Tuning a minibinder against a bacterial glutaredoxin domain

The starting design is a 66-residue minibinder that rests a strand, a loop and a helix against its target, a bacterial glutaredoxin domain-containing protein.

Target sequence: MKKVKIYTTTTCPYCRMEKDFLDSKKVQYEEVLIDHDTKAAQEMMNLSGQLGVPFTSVTDENGKEATILGFDKREIAYQIGISVD

Starting binder: DVEITIRIYVNEKGQLGAKVELDDGDYIEFFLNYPFHGKAEDYRDLFTLIRVAILLLLERYRKRQQ

Here is the predicted structure of the unmutated complex.
């Protein structure tokens, strides 16, 4: 099963949209809030080189990691292996 | 002893962003990953991330002083 991690802030509207999409597809994910957790923010910086949210990390069963910047519904669905619909 | 410069701008995609820079050249640059609409929440999101950027930069600076 793929591991889905979404980096967010408490006020981010597109983060809410992404979570709604993932919830509607019954995808399990971990939400990582960066607005009060500098360790989490540094983790996101290391992965992406930037602080913009939402930022999604998908790790497959082999440990291969894909990252998606912003709420790109099509790319997120592709990496997770679900329909965009 | 260290000065922080913050530049706020809109990029070619219409996204609000910032570059937070220390006077020793270290910096963090980012953009909100959605179009800027001039709403209160856009500015709130921007300044939340600026605060995070400052904290990360100052921690890096502190480690270099050790």
């Amino acid at each position: 099963m793929k591991k889905v991690k979404i980096y967010t802030t408490t006020t981010c509207p597109y983060c809410r949209m992404e979570k709604d999409f993932l919830d509607s597809k019954k995808v399990q994910y971990e939400e990582v809030l960066i607005d009060h957790d500098t360790k989490a923010a540094q983790e996101m910086m290391n992965l992406s080189g930037q602080l913009g949210v939402p930022f999604t990390s998908v790790t497959d069963e082999n440990g291969k990691e894909a990252t998606i910047l912003g709420f790109d519904k099509r790319e997120i669905a592709y990496q997770i292996g679900i329909s965009v619909d | 002893d260290v000065e922080i410069t913050i530049r706020i701008y809109v990029n070619e995609k219409g996204q609000l962003g910032a570059k937070v820079e220390l006077d020793d050249g270290d910096y963090i640059e980012f953009f909100l990953n959605y179009p800027f609409h001039g709403k209160a929440e856009d500015y709130r999101d921007l300044f939340t991330l600026i605060r995070v950027a400052i904290l990360l930069l100052l921690e890096r600076y502190r480690k270099r002083q050790q």

The binder's I28 and F30, on the third strand, join its helix residues L49 and V52 around target L51. In the binder's loop, N33 hydrogen bonds to the backbone of target G52, while Y34 lies against target P13 and Y14. The helix runs from polar contacts with target T11 and D35 to packing against target T38, A41 and Q42.

All structures and effects here come from comparing computer predictions, and none is measured. Mutations are always in the binder, and each mutant is judged against the parent, the best design so far.

What does K39S/R51K/L55A do? Loop residue K39 has no lasting contact, R51 bonds to the backbone of target D35, and L55 leans on target T38. The set is predicted to be harmless, and the parent stays. Both helix contacts fade, while binder T48 gains a hydrogen bond to target T11 that may compensate.

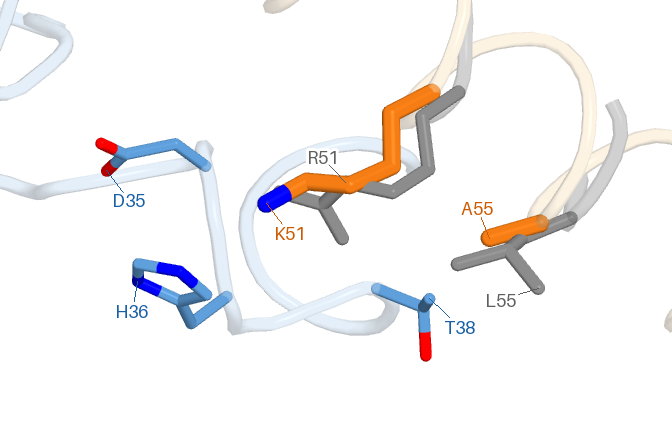
R51K and L55A beside target D35, H36 and T38, with old side chains gray, new ones orange and target residues blue. Throughout, dashed lines are the polar contacts of just the one model drawn; the text counts only contacts that most of the models share.

How about F31L/L56K? On the strand, F31 grazes target G52, and on the helix, L56 sits against target A41 and Q42. This mutant ranks worse. It cannot be placed reliably on the target, so a charge disrupting a hydrophobic contact is only a guess.

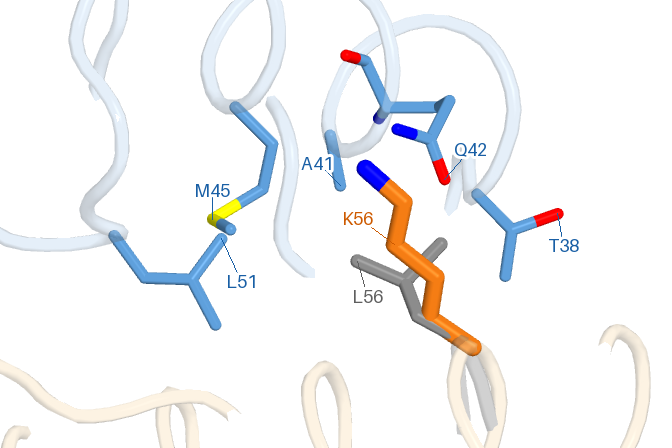
L56K, laid onto the earlier design's pose, with target T38, A41, Q42, M45 and L51.

What happens with F31H/D45A/T48S? Besides changing F31, it replaces D45, which bonds to target T11, and T48, which rests on target D35. Predicted binding is about the same. H31 remains peripheral and A45 loses the bond, but S48 bonds to target D35 and binder N33 adds bonds to target Q50 and P54, perhaps balancing the loss.

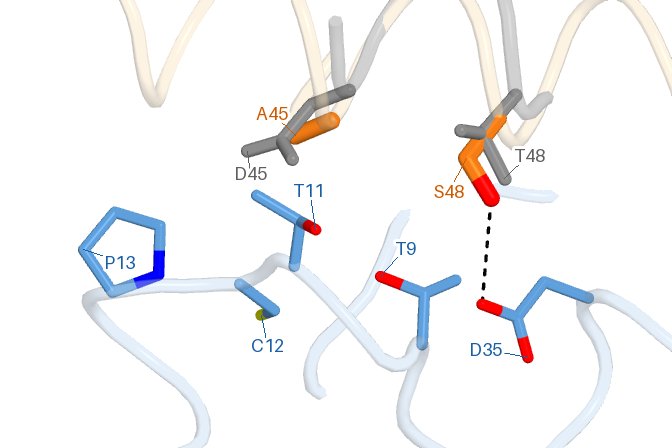
D45A and T48S with target T9, T11, C12, P13 and D35.

Does Y34F/Y61R matter? Y34 covers target P13 and Y14, whereas helix residue Y61 has no regular partner. The mutant ranks better and becomes the parent. F34 keeps only the packing against target Y14, and R61 gains nothing, so the contacts do not explain the improvement.

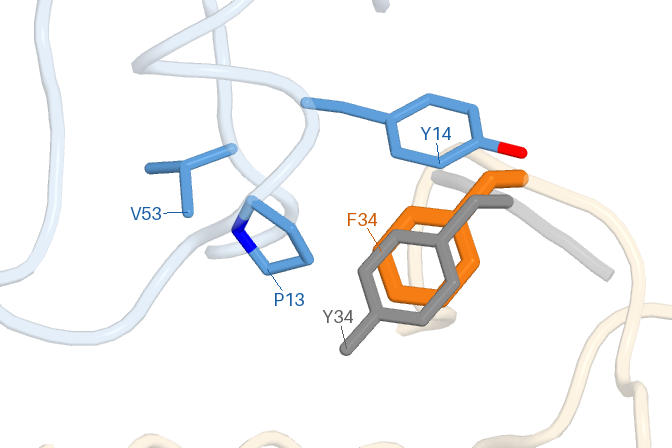
Y34F with target P13, Y14 and V53.

What follows from F34Y/Y43F? It returns a hydroxyl to the ring against target Y14 and removes one from Y43, a helix residue outside the interface. The ranking hardly moves, and the parent is kept. Y34 packs much as F34 does, suggesting that either ring suits this spot.

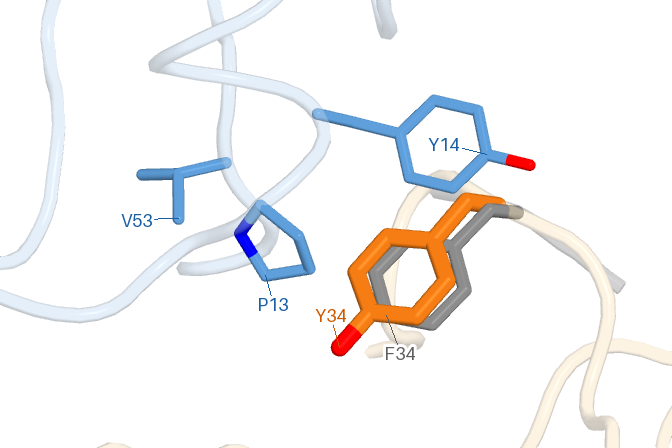
F34Y with target P13, Y14 and V53.

How does R44A/A53V/L56A fare? Along the helix, R44 contacts target T11, A53 skims target L51, and L56 now nestles among target T38, A41, Q42 and L51. Predicted binding is far weaker, and no dependable pose emerges. Both mutants that replace L56 lose their placement, which hints that leucine's nonpolar bulk matters, though neither changes it alone.

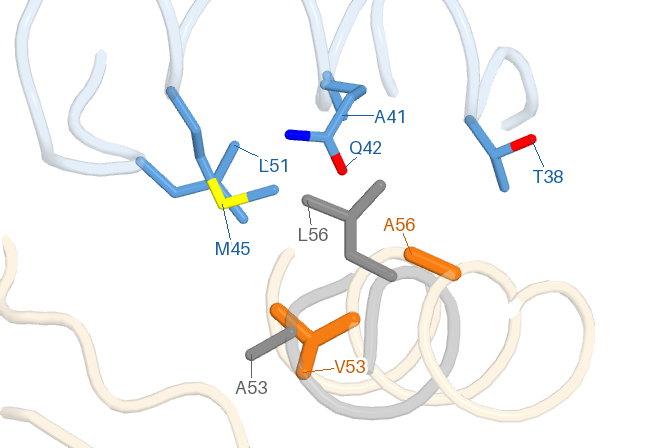
L56A and A53V with target T38, A41, Q42, M45 and L51.

And N33G/L49M/A53S? N33 bonds to the backbone of target G52 and lies against G70, while binder L49 and, faintly, A53 meet target L51. This one ranks far worse. Its placement is also uncertain. Glycine removes a bonding side chain and may loosen the loop, but the helix mutations could also be responsible.

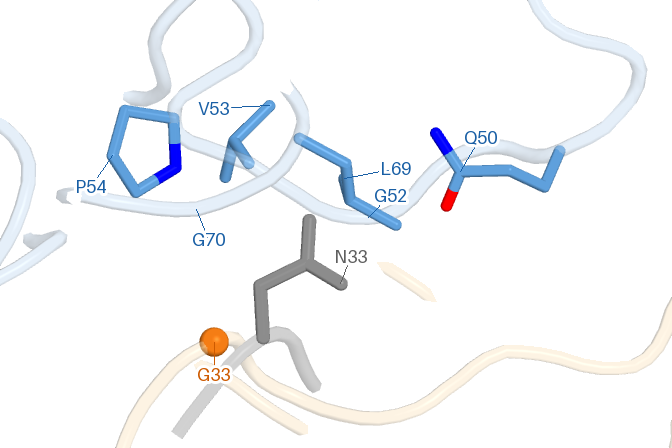
N33G with target Q50, G52, V53, P54, L69 and G70.

What if N33L/D45V makes the side chains that bond to target G52 and T11 nonpolar? The pair is predicted to be harmless, though it is not adopted. L33 spreads over target G52, V53, L69 and G70, V45 makes only glancing contact, and binder E41 settles on target P13. Added packing plausibly offsets the missing bonds.

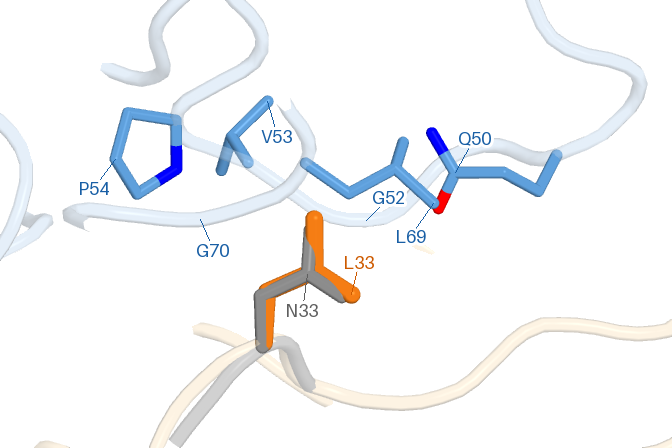
N33L with target Q50, G52, V53, P54, L69 and G70.

Where does V10I/L32Q/F34Y land? Neither V10, on the first strand, nor loop residue L32 holds the target, while F34 rests on target Y14. The mutant is predicted to bind far better and takes over as parent. I10 and Q32 make no lasting contact, and Y34 reaches target P13 again. Binder L49 leaves target L51, but new hydrogen bonds join binder N33 and the F31 backbone to target Q50, and binder H37 to target Y14. Since F34Y showed no benefit earlier, the other mutations may help by repositioning the loop.

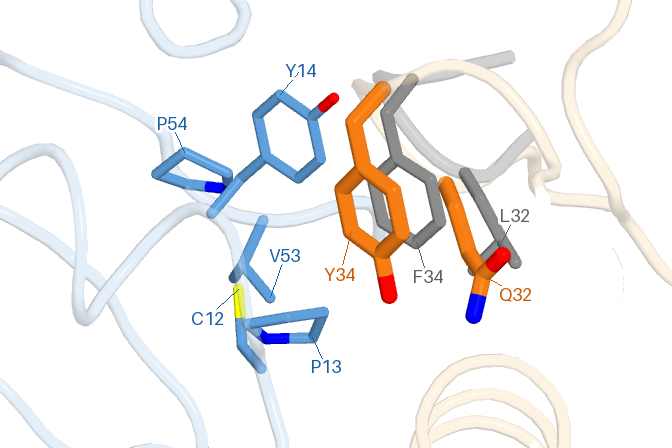
F34Y and L32Q with target C12, P13, Y14, V53 and P54.

What comes of F30E/R44E, which puts glutamates where F30 meets target L51 and R44 meets target T11? It is predicted to be very harmful. E30 loses contact, E44 retains little, and the binder's strand gives up its packing on target M45 and its backbone bond to Q50. A carboxylate is probably a poor substitute for a ring against leucine, although R44E may contribute.

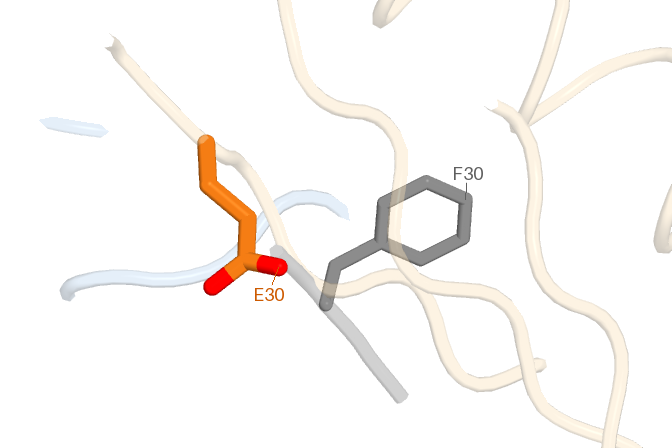
F30E, with the old binder laid onto the new pose and no target residue near enough to draw.

How does the interface take E29N/D45L/A53M? Strand residue E29 brushes target Q50, and A53 brushes target L51. In this parent, D45 bonds to target T9, T11 and the C12 backbone. Predicted binding is much weaker. L45 merely rests on target T9, and M53 remains marginal. N29 gains a backbone bond to target L51, but binder N33 loses its bonds to target Q50 and G52. Nonpolar residues were tolerated at position 45 earlier, so its richer bonding may now be harder to replace, or the other mutations may shift the fit.

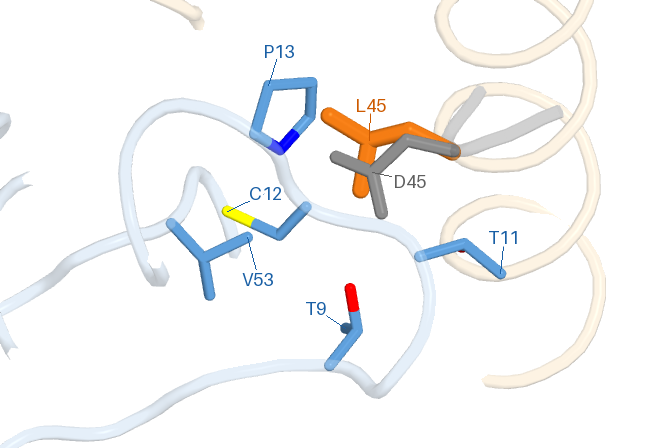
D45L with target T9, T11, C12, P13 and V53.

What about T48N/R51Q/R60I on the helix? T48 touches target T9 and bonds to T11, R51 bonds to target D35 and H36, and R60 just reaches target Q42 and M45. The mutant ranks worse. N48 bonds to target T11 and D35 and I60 stays peripheral, but Q51 loses target H36. That loss, along with thinner contacts at binder F31 and N33, may account for the drop.

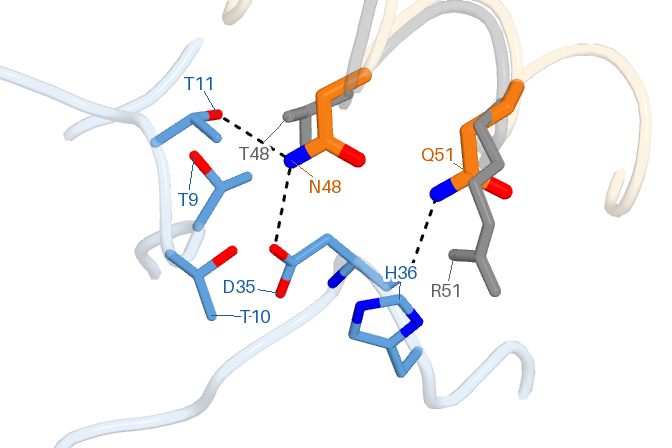
T48N and R51Q with target T9, T10, T11, D35 and H36.

Does E3K/T5K/L55A change anything? E3 and T5 lie near the binder's N terminus, off the interface, and L55 leans on target T38. The combination is predicted to be helpful and becomes the parent. Neither lysine finds a steady partner and A55 only grazes target T38, leaving the gain unexplained by contacts.

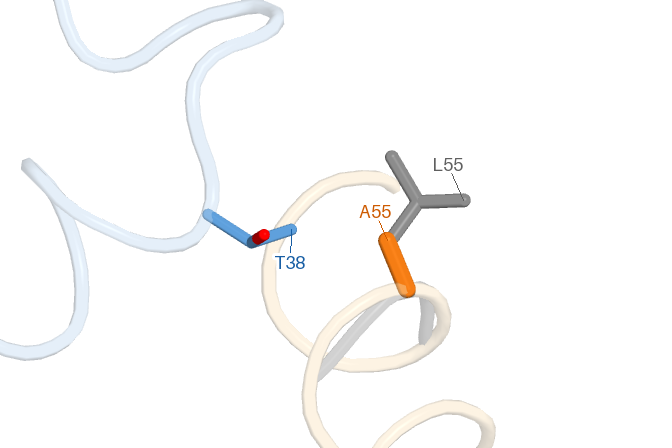
L55A with target T38.

What is the effect of H37Q/D45E/A55L? H37 bonds to target Y14, D45 to target T9 and T11, and A55 is at the edge of target T38. This mutant is predicted to bind worse. E45 keeps those bonds and adds one to the target C12 backbone, while L55 adds little. Q37 loses its bond and binder P35 slips off target Y14, so a looser hold on that ring is a plausible cause.

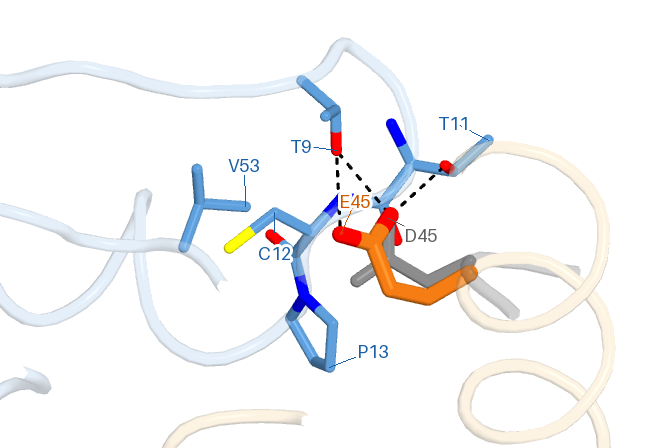
D45E with target T9, T11, C12, P13 and V53.

How does the same glutamate do in F31T/D45E/R51K? Here the F31 backbone bonds to target Q50, and R51 to target D35 and H36. Predicted binding is weaker. E45 is again well connected, but T31 and K51 lose their bonds, and binder N33 withdraws from target V53. Those losses could explain it, although a cost from the longer glutamate cannot be excluded.

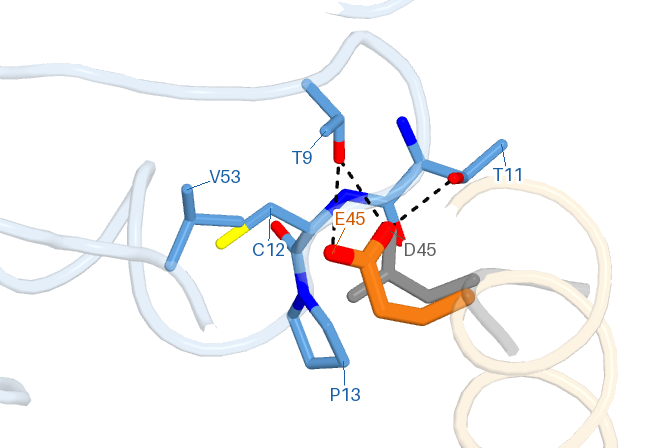
D45E beside target T9, T11, C12, P13 and V53.

What does removing negative charge with D1N/D45N do? D1 is free of the target, while D45 bonds to target T9 and T11. The mutant ranks about level, so the parent stays. N1 remains free and N45 keeps the same bonds, suggesting that the charge at position 45 is dispensable.

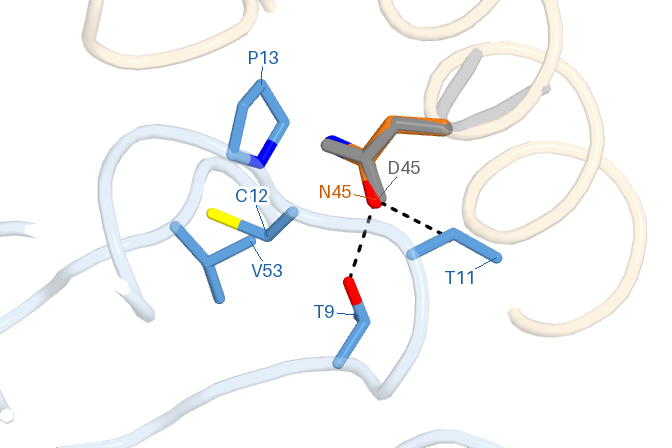
D45N with target T9, T11, C12, P13 and V53.

Where does N33I/R51F rank? N33 now bonds to target Q50 and the backbone of G52, V53 and P54, and R51 still holds target D35 and H36. It ranks far worse. I33 preserves the packing but none of the bonds, and F51 finds no stable contact. Leucine was tolerated at position 33 when it had less bonding to replace, so the cost may reflect the fuller network, isoleucine's branched shape or the missing arginine.

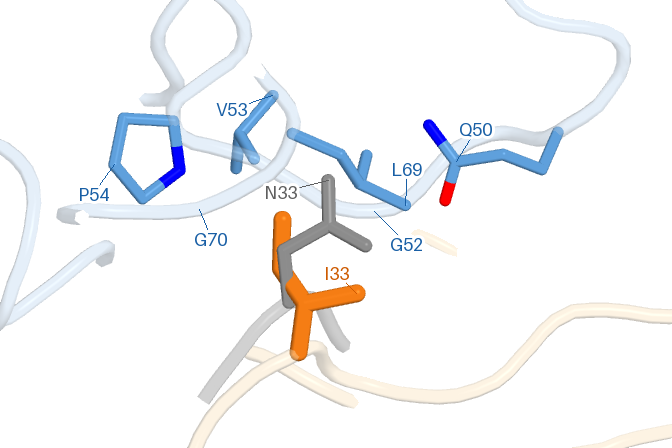
N33I with target Q50, G52, V53, P54, L69 and G70.

The best design overall carries E3K/T5K/V10I/L32Q/L55A/Y61R. It ranks far better than the start, and its interface is predicted with confidence.

Final binder: DVKIKIRIYINEKGQLGAKVELDDGDYIEFFQNYPFHGKAEDYRDLFTLIRVAIALLLERRRKRQQ

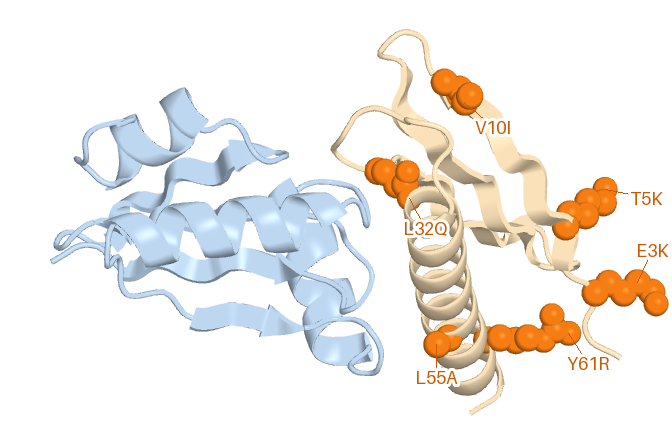
The final complex, with the target pale blue, the binder pale orange and side chains that differ from the start as orange spheres.

The predictions favor a binder that surrounds target L51 with hydrophobic side chains, here I28, F30, V52 and L56. Mutants that put a charge at binder position 30 or 56, or shrink 56, all rank lower. In the binder's loop, they favor asparagine at 33 to bond with target Q50 and the nearby backbone, an aromatic ring at 34 against target Y14, and histidine at 37 to bond with that same tyrosine.

On the binder's helix, the preferred pattern is aspartate or asparagine at 45 and threonine at 48 facing target T9 and T11, with arginine at 51 reaching target D35 and H36. Because the mutations come in groups, these assignments are inferences. They argue against stripping polar groups from a well-developed hydrogen bond network, even at positions that an earlier parent could spare. Positions off the interface are worth exploring, since every improved mutant includes at least one.